Nanobody design against a KEOPS Pcc1-like subunit: what each CDR replacement did

The residue that stands out on this target's surface is a helix tyrosine, one turn away from a second tyrosine, with a basic residue on either side of the first. The target is the Pcc1-like subunit of the KEOPS complex from Thermoprotei, and the binder is a nanobody. Everything below, structures and outcomes alike, comes from a structure prediction model rather than a measurement, and real binding may differ.

Target sequence: MEEKYVGKIIFSFEDPFISRILYRALYPETVKVPSHRSRYEISLKDNILIITIFSKDFSSFRAATNTMLRLLRALEPLLKC
Starting nanobody: QVQLQESGGGTVQPGGSLKLSCSAAPEDFSKLQIVGWFRQAPGQEREFVAGINAVVRQPYYADSVKGRFTISRDNAMNAVYLQMNSVKAEDTAVYYCAADETATGRFRESSFSYWGQGTQVTVSS

Modelled complex:
Amino acid sequence: MEEKYVGKIIFSFEDPFISRILYRALYPETVKVPSHRSRYEISLKDNILIITIFSKDFSSFRAATNTMLRLLRALEPLLKC
Amino acid sequence: QVQLQESGGGTVQPGGSLKLSCSAAPEDFSKLQIVGWFRQAPGQEREFVAGINAVVRQPYYADSVKGRFTISRDNAMNAVYLQMNSVKAEDTAVYYCAADETATGRFRESSFSYWGQGTQVTVSS
């Protein structure tokens, strides 16, 4: 399988409004044309937000994961309610 | 479960217009986070035409229909529409309405759990 590394970050906020705000904030990064070695998918059902990272090798997986975690850190004020 | 029903298909001349409708029962486009239209010509794979992601409130279009087709959603009428303008022979296909409760980031066939039966659109001189 070409994409050997799959990671998931799952949020289950009590308030679905927070889940929708975070989805909207992350959406542009997750629908960009994928890089050669990594891509993101995002899904939202009710209050459950799932970010999935697909990568061909481990170093690309680390890089894509670190990028997503940096974005989440920038969005942290939205998670404080 | 949600059942989808398309209507408005028919024959139209090249350059003409046609409006497709999709209704949901029992009542609940409000819980459907992505809705879309797909089409399939004989002997071809089903392809994406247009969709709406209700969470980001943006329409999306296949390159082949951009500028010619418009998707819209009317929550009061519990309906989704596809306005087809400047139609071409290659638009001839069965058109399917599709929807799902999960807002995925891409409009793939696998993103949708609910499908209509399809309505035929024929573009002919």

Numbering is sequential along each chain, not an antibody scheme. The two tyrosines are the target's Y23 and Y27, on a helix with R20 and R24. Beside them runs a target strand, R39 to K45.

In the starting model, CDR2 covered the helix: the binder's N53 hydrogen-bonded to Y23, V55 and V56 packed around the tyrosines and arginines, and Y60 packed on Y27 and hydrogen-bonded to it. CDR3 lay along the strand, with A103 and G105 pairing backbone to backbone with L44 and I42. E101 formed a salt bridge with K45. Two binder arginines, R57 and R108, sat near the like-charged R24 and R39. From CDR1, Q33 hydrogen-bonded to R20.

1. The first design combined N53R in CDR2 with T102R in CDR3. Predicted binding was much weaker, and the starting design stayed the running best. N53 had hydrogen-bonded to the target's Y23, and T102 had packed on K45. Neither arginine was placed reliably by the model. A likely problem is charge, since R102 brought a second positive group towards K45.

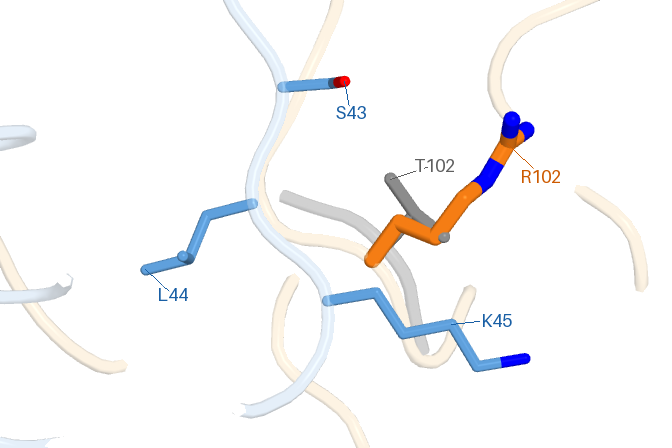
T102R near the target's S43, L44 and K45, laid onto the earlier design's pose, with the old side chain gray, the new one orange and the target's residues blue. Only one of the repeated predictions is pictured each time, with dashes for its possible hydrogen bonds; the discussion ignores those that don't recur across predictions.

2. E101H and A103K, both in CDR3, came next. Predicted binding was again much weaker, so nothing was kept. E101 had made the salt bridge with the target's K45, while A103 had packed on Y23 and paired with L44 through its backbone. The model gave no trustworthy placement for the new side chains. Losing the acid opposite K45 probably hurt, though the pair can't be separated.

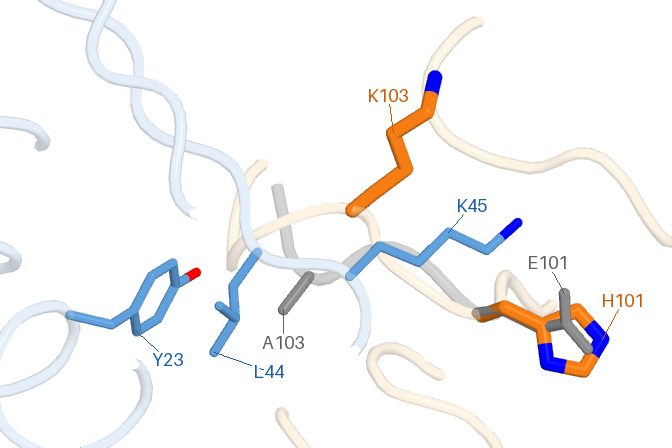
A103K and E101H near the target's Y23, L44 and K45, laid onto the earlier design's pose.

3. This design carried V55I in CDR2 and A103M in CDR3. It was much weaker in predicted binding, and the running best was unchanged. V55 had packed on the target's R20, Y23 and L44, with its backbone hydrogen-bonded to R24; A103 was the small residue against Y23. Neither new contact set could be trusted. Methionine is far larger than alanine, so crowding beside Y23 is a reasonable suspicion.

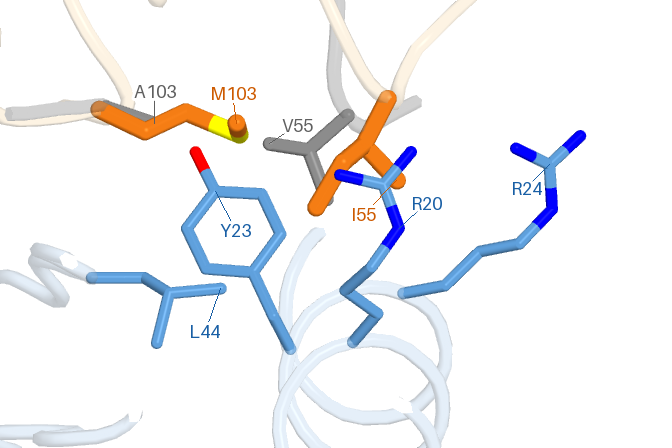
V55I and A103M near the target's R20, Y23, R24 and L44.

4. E101D was paired with A103F. Predicted binding was much weaker once more, and the running best held. Aspartate keeps the negative charge that faced the target's K45 but is shorter than glutamate, and phenylalanine puts a bulky ring where alanine had packed on Y23. With the pose uncertain, the contacts can't say which mattered; size at 103 is one plausible cause.

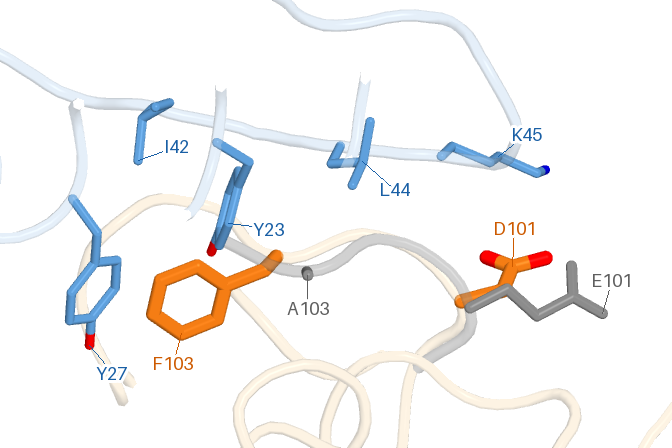
A103F and E101D near the target's Y23, Y27, I42, L44 and K45, laid onto the earlier design's pose.

5. Q33N in CDR1 was tried with T104S in CDR3. Predicted binding was about the same, so the running best stayed put. The shorter N33 lost the hydrogen bond to the target's R20, and S104 kept only marginal contact around Y23, where the backbone of T104 had hydrogen-bonded. Elsewhere, the binder's R106 gained packing on E41, which may have offset the losses.

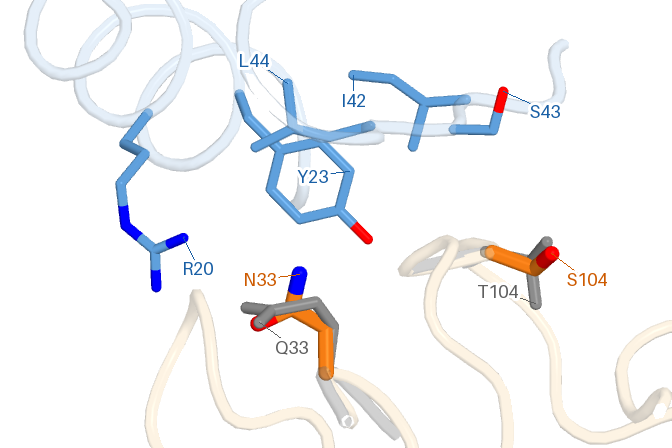
T104S and Q33N near the target's R20, Y23, I42, S43 and L44.

6. Here the replacements were N53D in CDR2 and G105N in CDR3. Predicted binding was stronger, and this became the running best, with both carried forward. D53 still hydrogen-bonded to the target's Y23. N105 changed far more: its side chain hydrogen-bonded to T30 and to the backbones of T30, Y40 and I42, and it packed on Y27, E41 and I42 while keeping the backbone pairing with I42. T104's side chain also gained a hydrogen bond to the backbone of I42. Asparagine offers a polar side chain that glycine lacks, which probably explains much of the gain, though N53D was never tested alone.

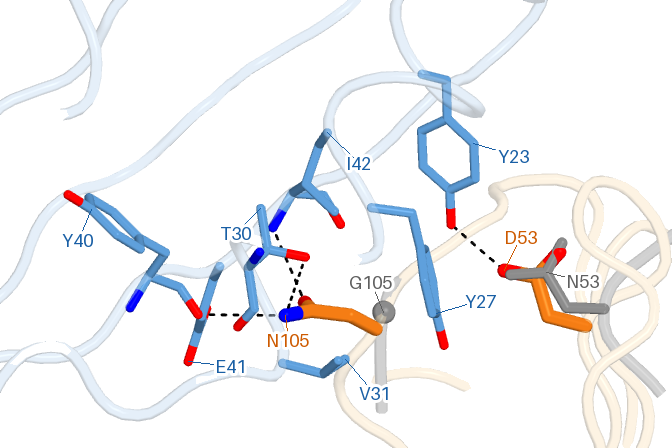
G105N and N53D near the target's Y23, Y27, T30, V31, Y40, E41 and I42.

7. T102Y and T104W put two large aromatics into CDR3. Predicted binding was much weaker than for the running best, which stayed. T102 had packed on the target's S43 and K45, and T104 had hydrogen-bonded to Y23 through its backbone and to the backbone of I42 through its side chain. The model could not settle the new residues. Their bulk may be too much for a loop lying this close to the strand.

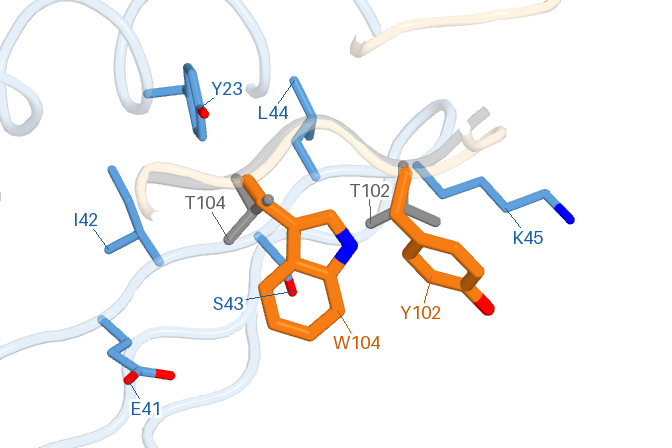
T104W and T102Y near the target's Y23, E41, I42, S43, L44 and K45.

8. Y60H in CDR2 was joined by A103I in CDR3. The result was much weaker predicted binding, and neither was kept. H60 held the hydrogen bond to the target's Y27 but lost its packing there. I103 kept the backbone pairing with L44 and packed on both Y23 and L44, yet D53 lost its hydrogen bond to Y23 and T104 its link to I42. The larger side chain at 103 may have disturbed its neighbours.

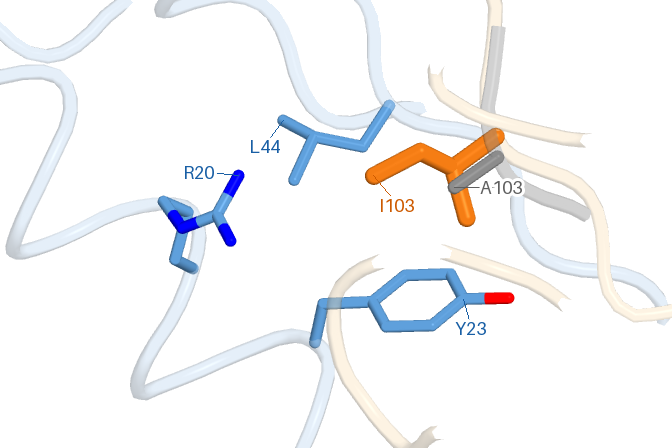
A103I near the target's R20, Y23 and L44.

9. D53R and T104G followed, and predicted binding was much weaker; the running best didn't change. On paper R53 looked good, packing on and hydrogen-bonding to both Y23 and Y27 of the target. But glycine has no side chain, so the hydrogen bond from T104 to the backbone of I42 was gone. Q33 also lost R20, and N105 lost its bonds to the T30 side chain and the Y40 backbone. Those losses probably outweighed what R53 added.

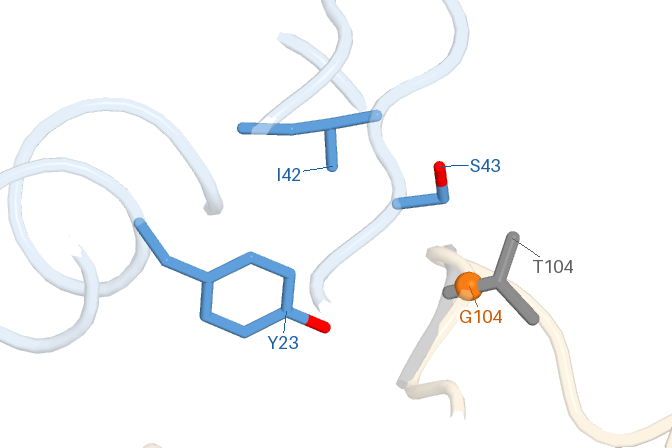
T104G near the target's Y23, I42 and S43.

10. V55E was combined with T104A. Predicted binding was much weaker, and the running best remained. E55 formed salt bridges with the target's R20 and R24 and kept the backbone hydrogen bond to R24, so new charge pairs alone didn't rescue the design. Alanine kept the backbone bond to Y23 but couldn't make the side-chain bond to I42, a likely part of the cost. Q33 lost R20 as well.

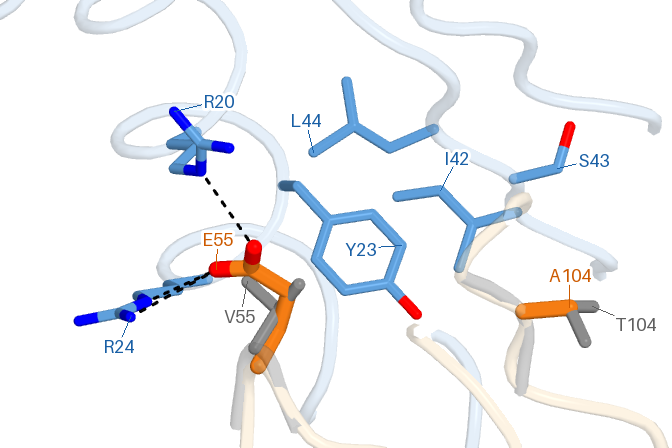
V55E and T104A near the target's R20, Y23, R24, I42, S43 and L44.

11. D53N went in alongside N105P. This too was much weaker in predicted binding and was dropped. N53 kept the hydrogen bond to the target's Y23. P105 kept some packing on Y27 and I42 but lost every hydrogen bond N105 had made, and T104 lost its bonds to Y23 and I42. Proline has neither the amide side chain nor a backbone N–H, so it is the likelier culprit.

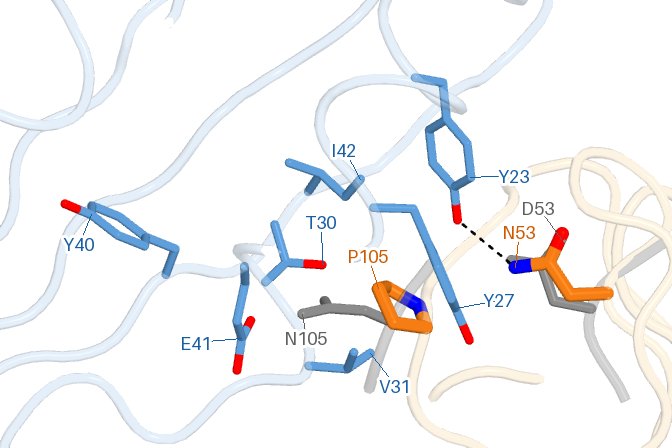
N105P and D53N near the target's Y23, Y27, T30, V31, Y40, E41 and I42.

12. P59T and Y60F, neighbours in CDR2, were introduced together. Predicted binding was stronger, and both joined the running best. F60 gave up the hydrogen bond to the target's Y27 but kept its packing on that ring. Residue 59 had no steady target contact before or after. The contacts don't explain the gain, and the two were never separated.

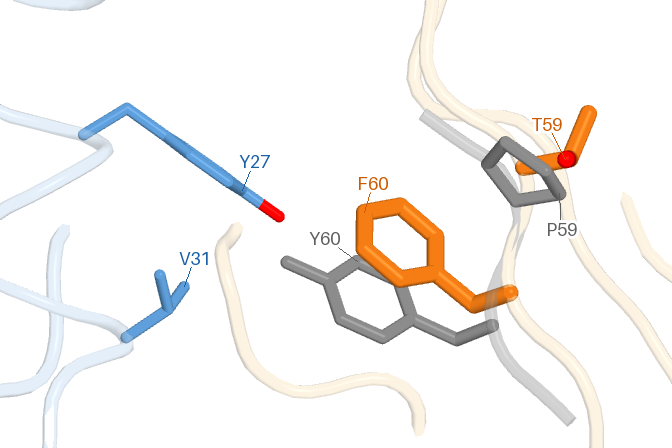
Y60F and P59T near the target's Y27 and V31.

13. R57T in CDR2 was tried with T102Y in CDR3. Predicted binding was much weaker, and the running best stood. T57 removed a positive charge from beside the target's R24, which should have done little harm. Y102 still packed on K45, as T102 had, while D53 lost its packing on Y23. The contacts don't account for so large a drop.

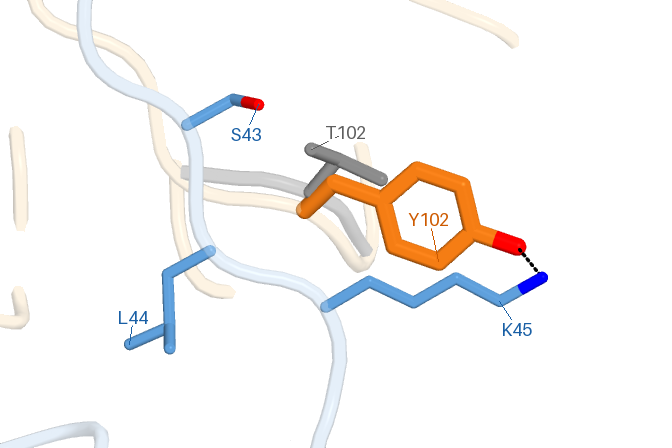
T102Y near the target's S43, L44 and K45.

14. D53I and E101D made up this design, which was much weaker in predicted binding and not kept. D101 preserved the salt bridge with the target's K45. I53 packed on Y27 but lost the hydrogen bond to Y23 and the packing there. Isoleucine's side chain can't hydrogen-bond, which may explain part of the loss. T104's bond to the I42 backbone also disappeared.

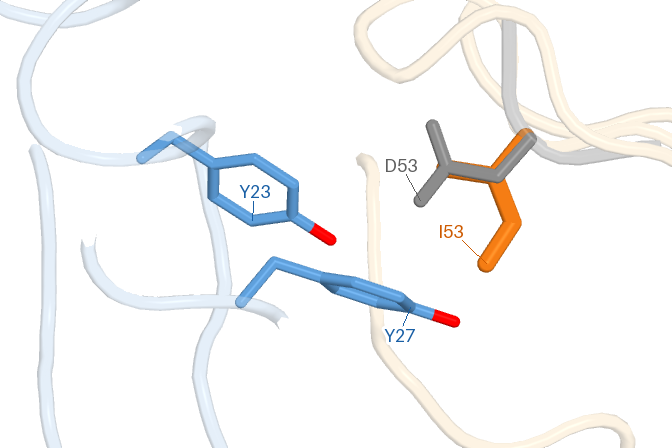
D53I near the target's Y23 and Y27.

15. R57F and F60S were both CDR2 replacements. Predicted binding was about the same, leaving the running best in place. F57 made only fleeting contact with the target's R24, and S60 lost the packing on Y27. Removing the like charge near R24 may have balanced that loss, but the contacts can't prove it.

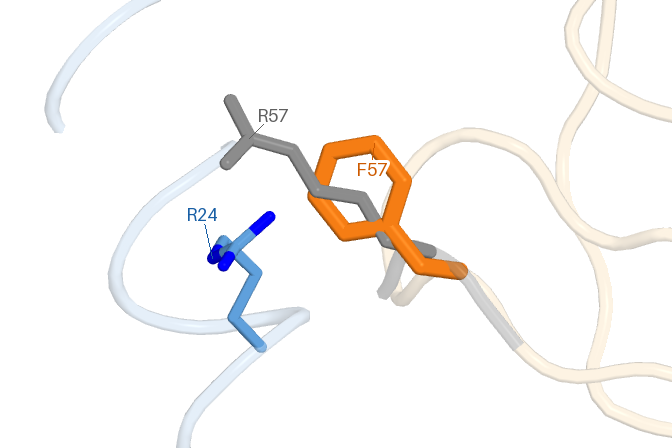
R57F near the target's R24.

16. I34L in CDR1 was paired with R57D in CDR2. Predicted binding was again about the same, so the running best was unchanged. Position 34 had no steady target contact with either residue. D57 reversed the charge near the target's R24 yet formed no steady contact with it, which probably explains why little was gained.

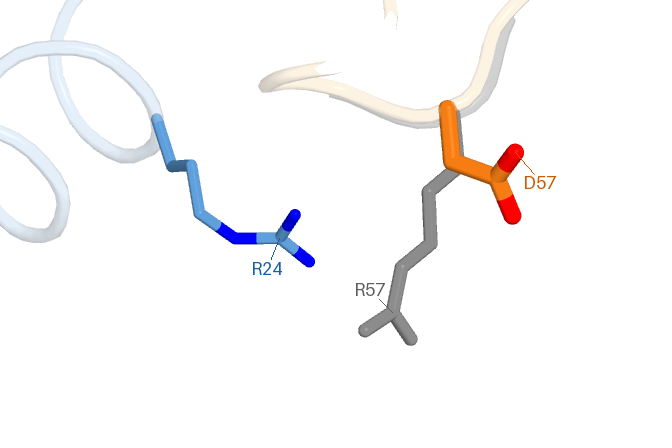
R57D near the target's R24.

17. V55I returned, this time with N105T. Predicted binding was much weaker, and neither was adopted. I55 kept most of V55's contacts but no longer packed on the target's R20. T105 kept the backbone pairing with I42 and a side-chain bond to its backbone, but lost the hydrogen bonds to T30 and Y40. Threonine lacks asparagine's amide, a plausible reason for the drop.

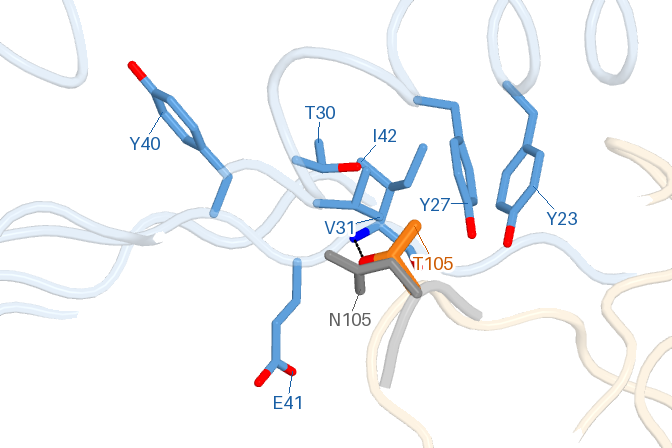
N105T near the target's Y23, Y27, T30, V31, Y40, E41 and I42.

18. V56I and A103G came as a pair. Predicted binding was much weaker, and the running best stayed. I56 packed on the target's Y23, R24 and Y27 just as V56 had. G103 kept the backbone pairing with L44 but, having no side chain, lost the packing on Y23; T104 also lost its bond to I42. That makes A103G the likelier cause, though not a proven one.

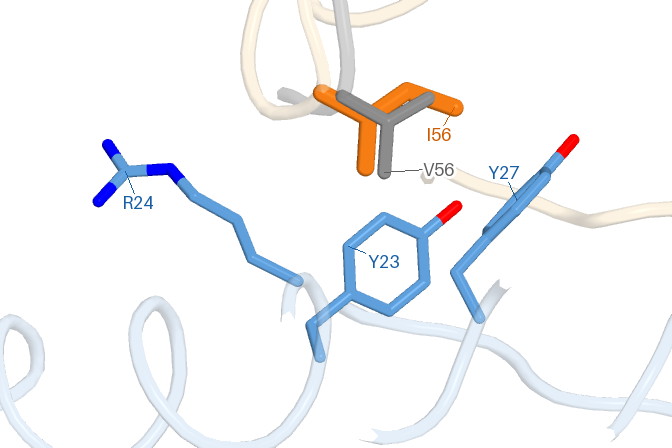
V56I near the target's Y23, R24 and Y27.

19. Q58E in CDR2 was combined with R106P in CDR3. Predicted binding was much weaker, and nothing was carried forward. Q58 had only grazed the target's Y27, whereas R106 had packed on E41 and formed a salt bridge with it, despite sitting near R39. The new residues had no reliable placement. Proline carries no charge, so losing the E41 salt bridge is the likely cost.

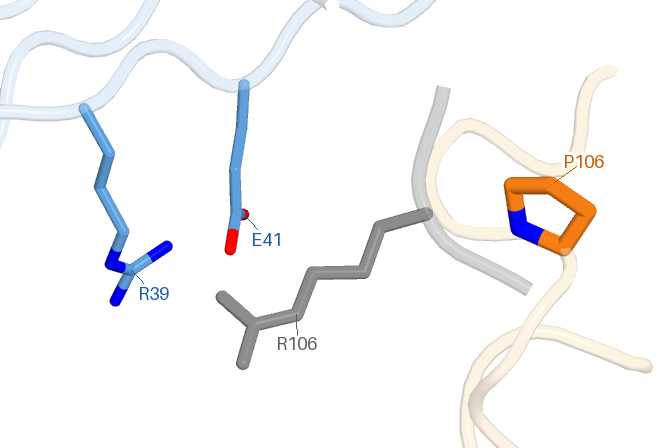
R106P near the target's R39 and E41, laid onto the earlier design's pose.

The overall best was therefore the design from paragraph 12, which carries N53D, P59T, Y60F and G105N. Its predicted binding was much stronger than the starting design's, and the model was confident in its interface.

Final nanobody: QVQLQESGGGTVQPGGSLKLSCSAAPEDFSKLQIVGWFRQAPGQEREFVAGIDAVVRQTFYADSVKGRFTISRDNAMNAVYLQMNSVKAEDTAVYYCAADETATNRFRESSFSYWGQGTQVTVSS

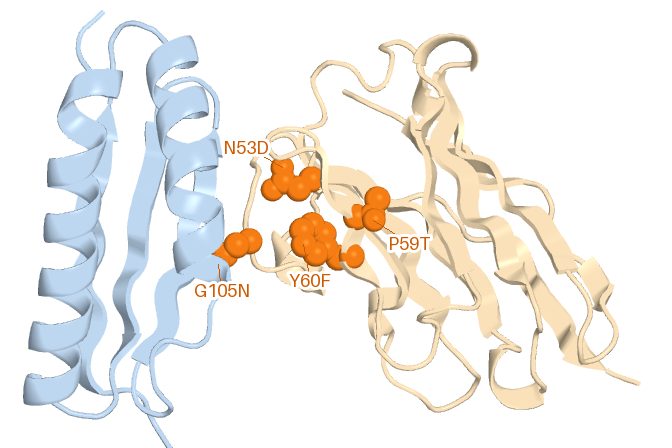
The whole final complex, with the target pale blue, the binder pale orange and the side chains that differ from the start shown as orange spheres.

What does this target want from a binder? The predictions favor a CDR3 that lies along the 39 to 45 strand and a CDR2 that covers Y23 and Y27. N105 looks most valuable, because its amide reaches T30 and the strand backbone; proline and threonine there both went with large losses. T104 is best left as threonine: glycine, alanine and tryptophan all coincided with large drops, while serine was neutral in the starting design. Position 103 seems to want alanine, since lysine, methionine, phenylalanine, isoleucine and glycine all did badly, though always with a partner replacement.

Around the edges, the predictions favor an acid facing K45, with glutamate at 101 the safest choice, a small residue at 102 rather than arginine or tyrosine, and R106 opposite E41. At 53, a small polar side chain that hydrogen-bonds to Y23 is favored over arginine or isoleucine, but aspartate and asparagine were never cleanly compared. Valine at 55 and 56 is the cautious choice, as their replacements were only tested in pairs. Position 57 looks tolerant, and position 60 may be too: phenylalanine was part of a gain, yet serine alongside R57F cost nothing clear. The things to avoid are bulk at 103, proline at 105 or 106, and added positive charge near K45. A new contact also shouldn't be trusted on its own: R53 and E55 each gained some, in designs that still fell well behind.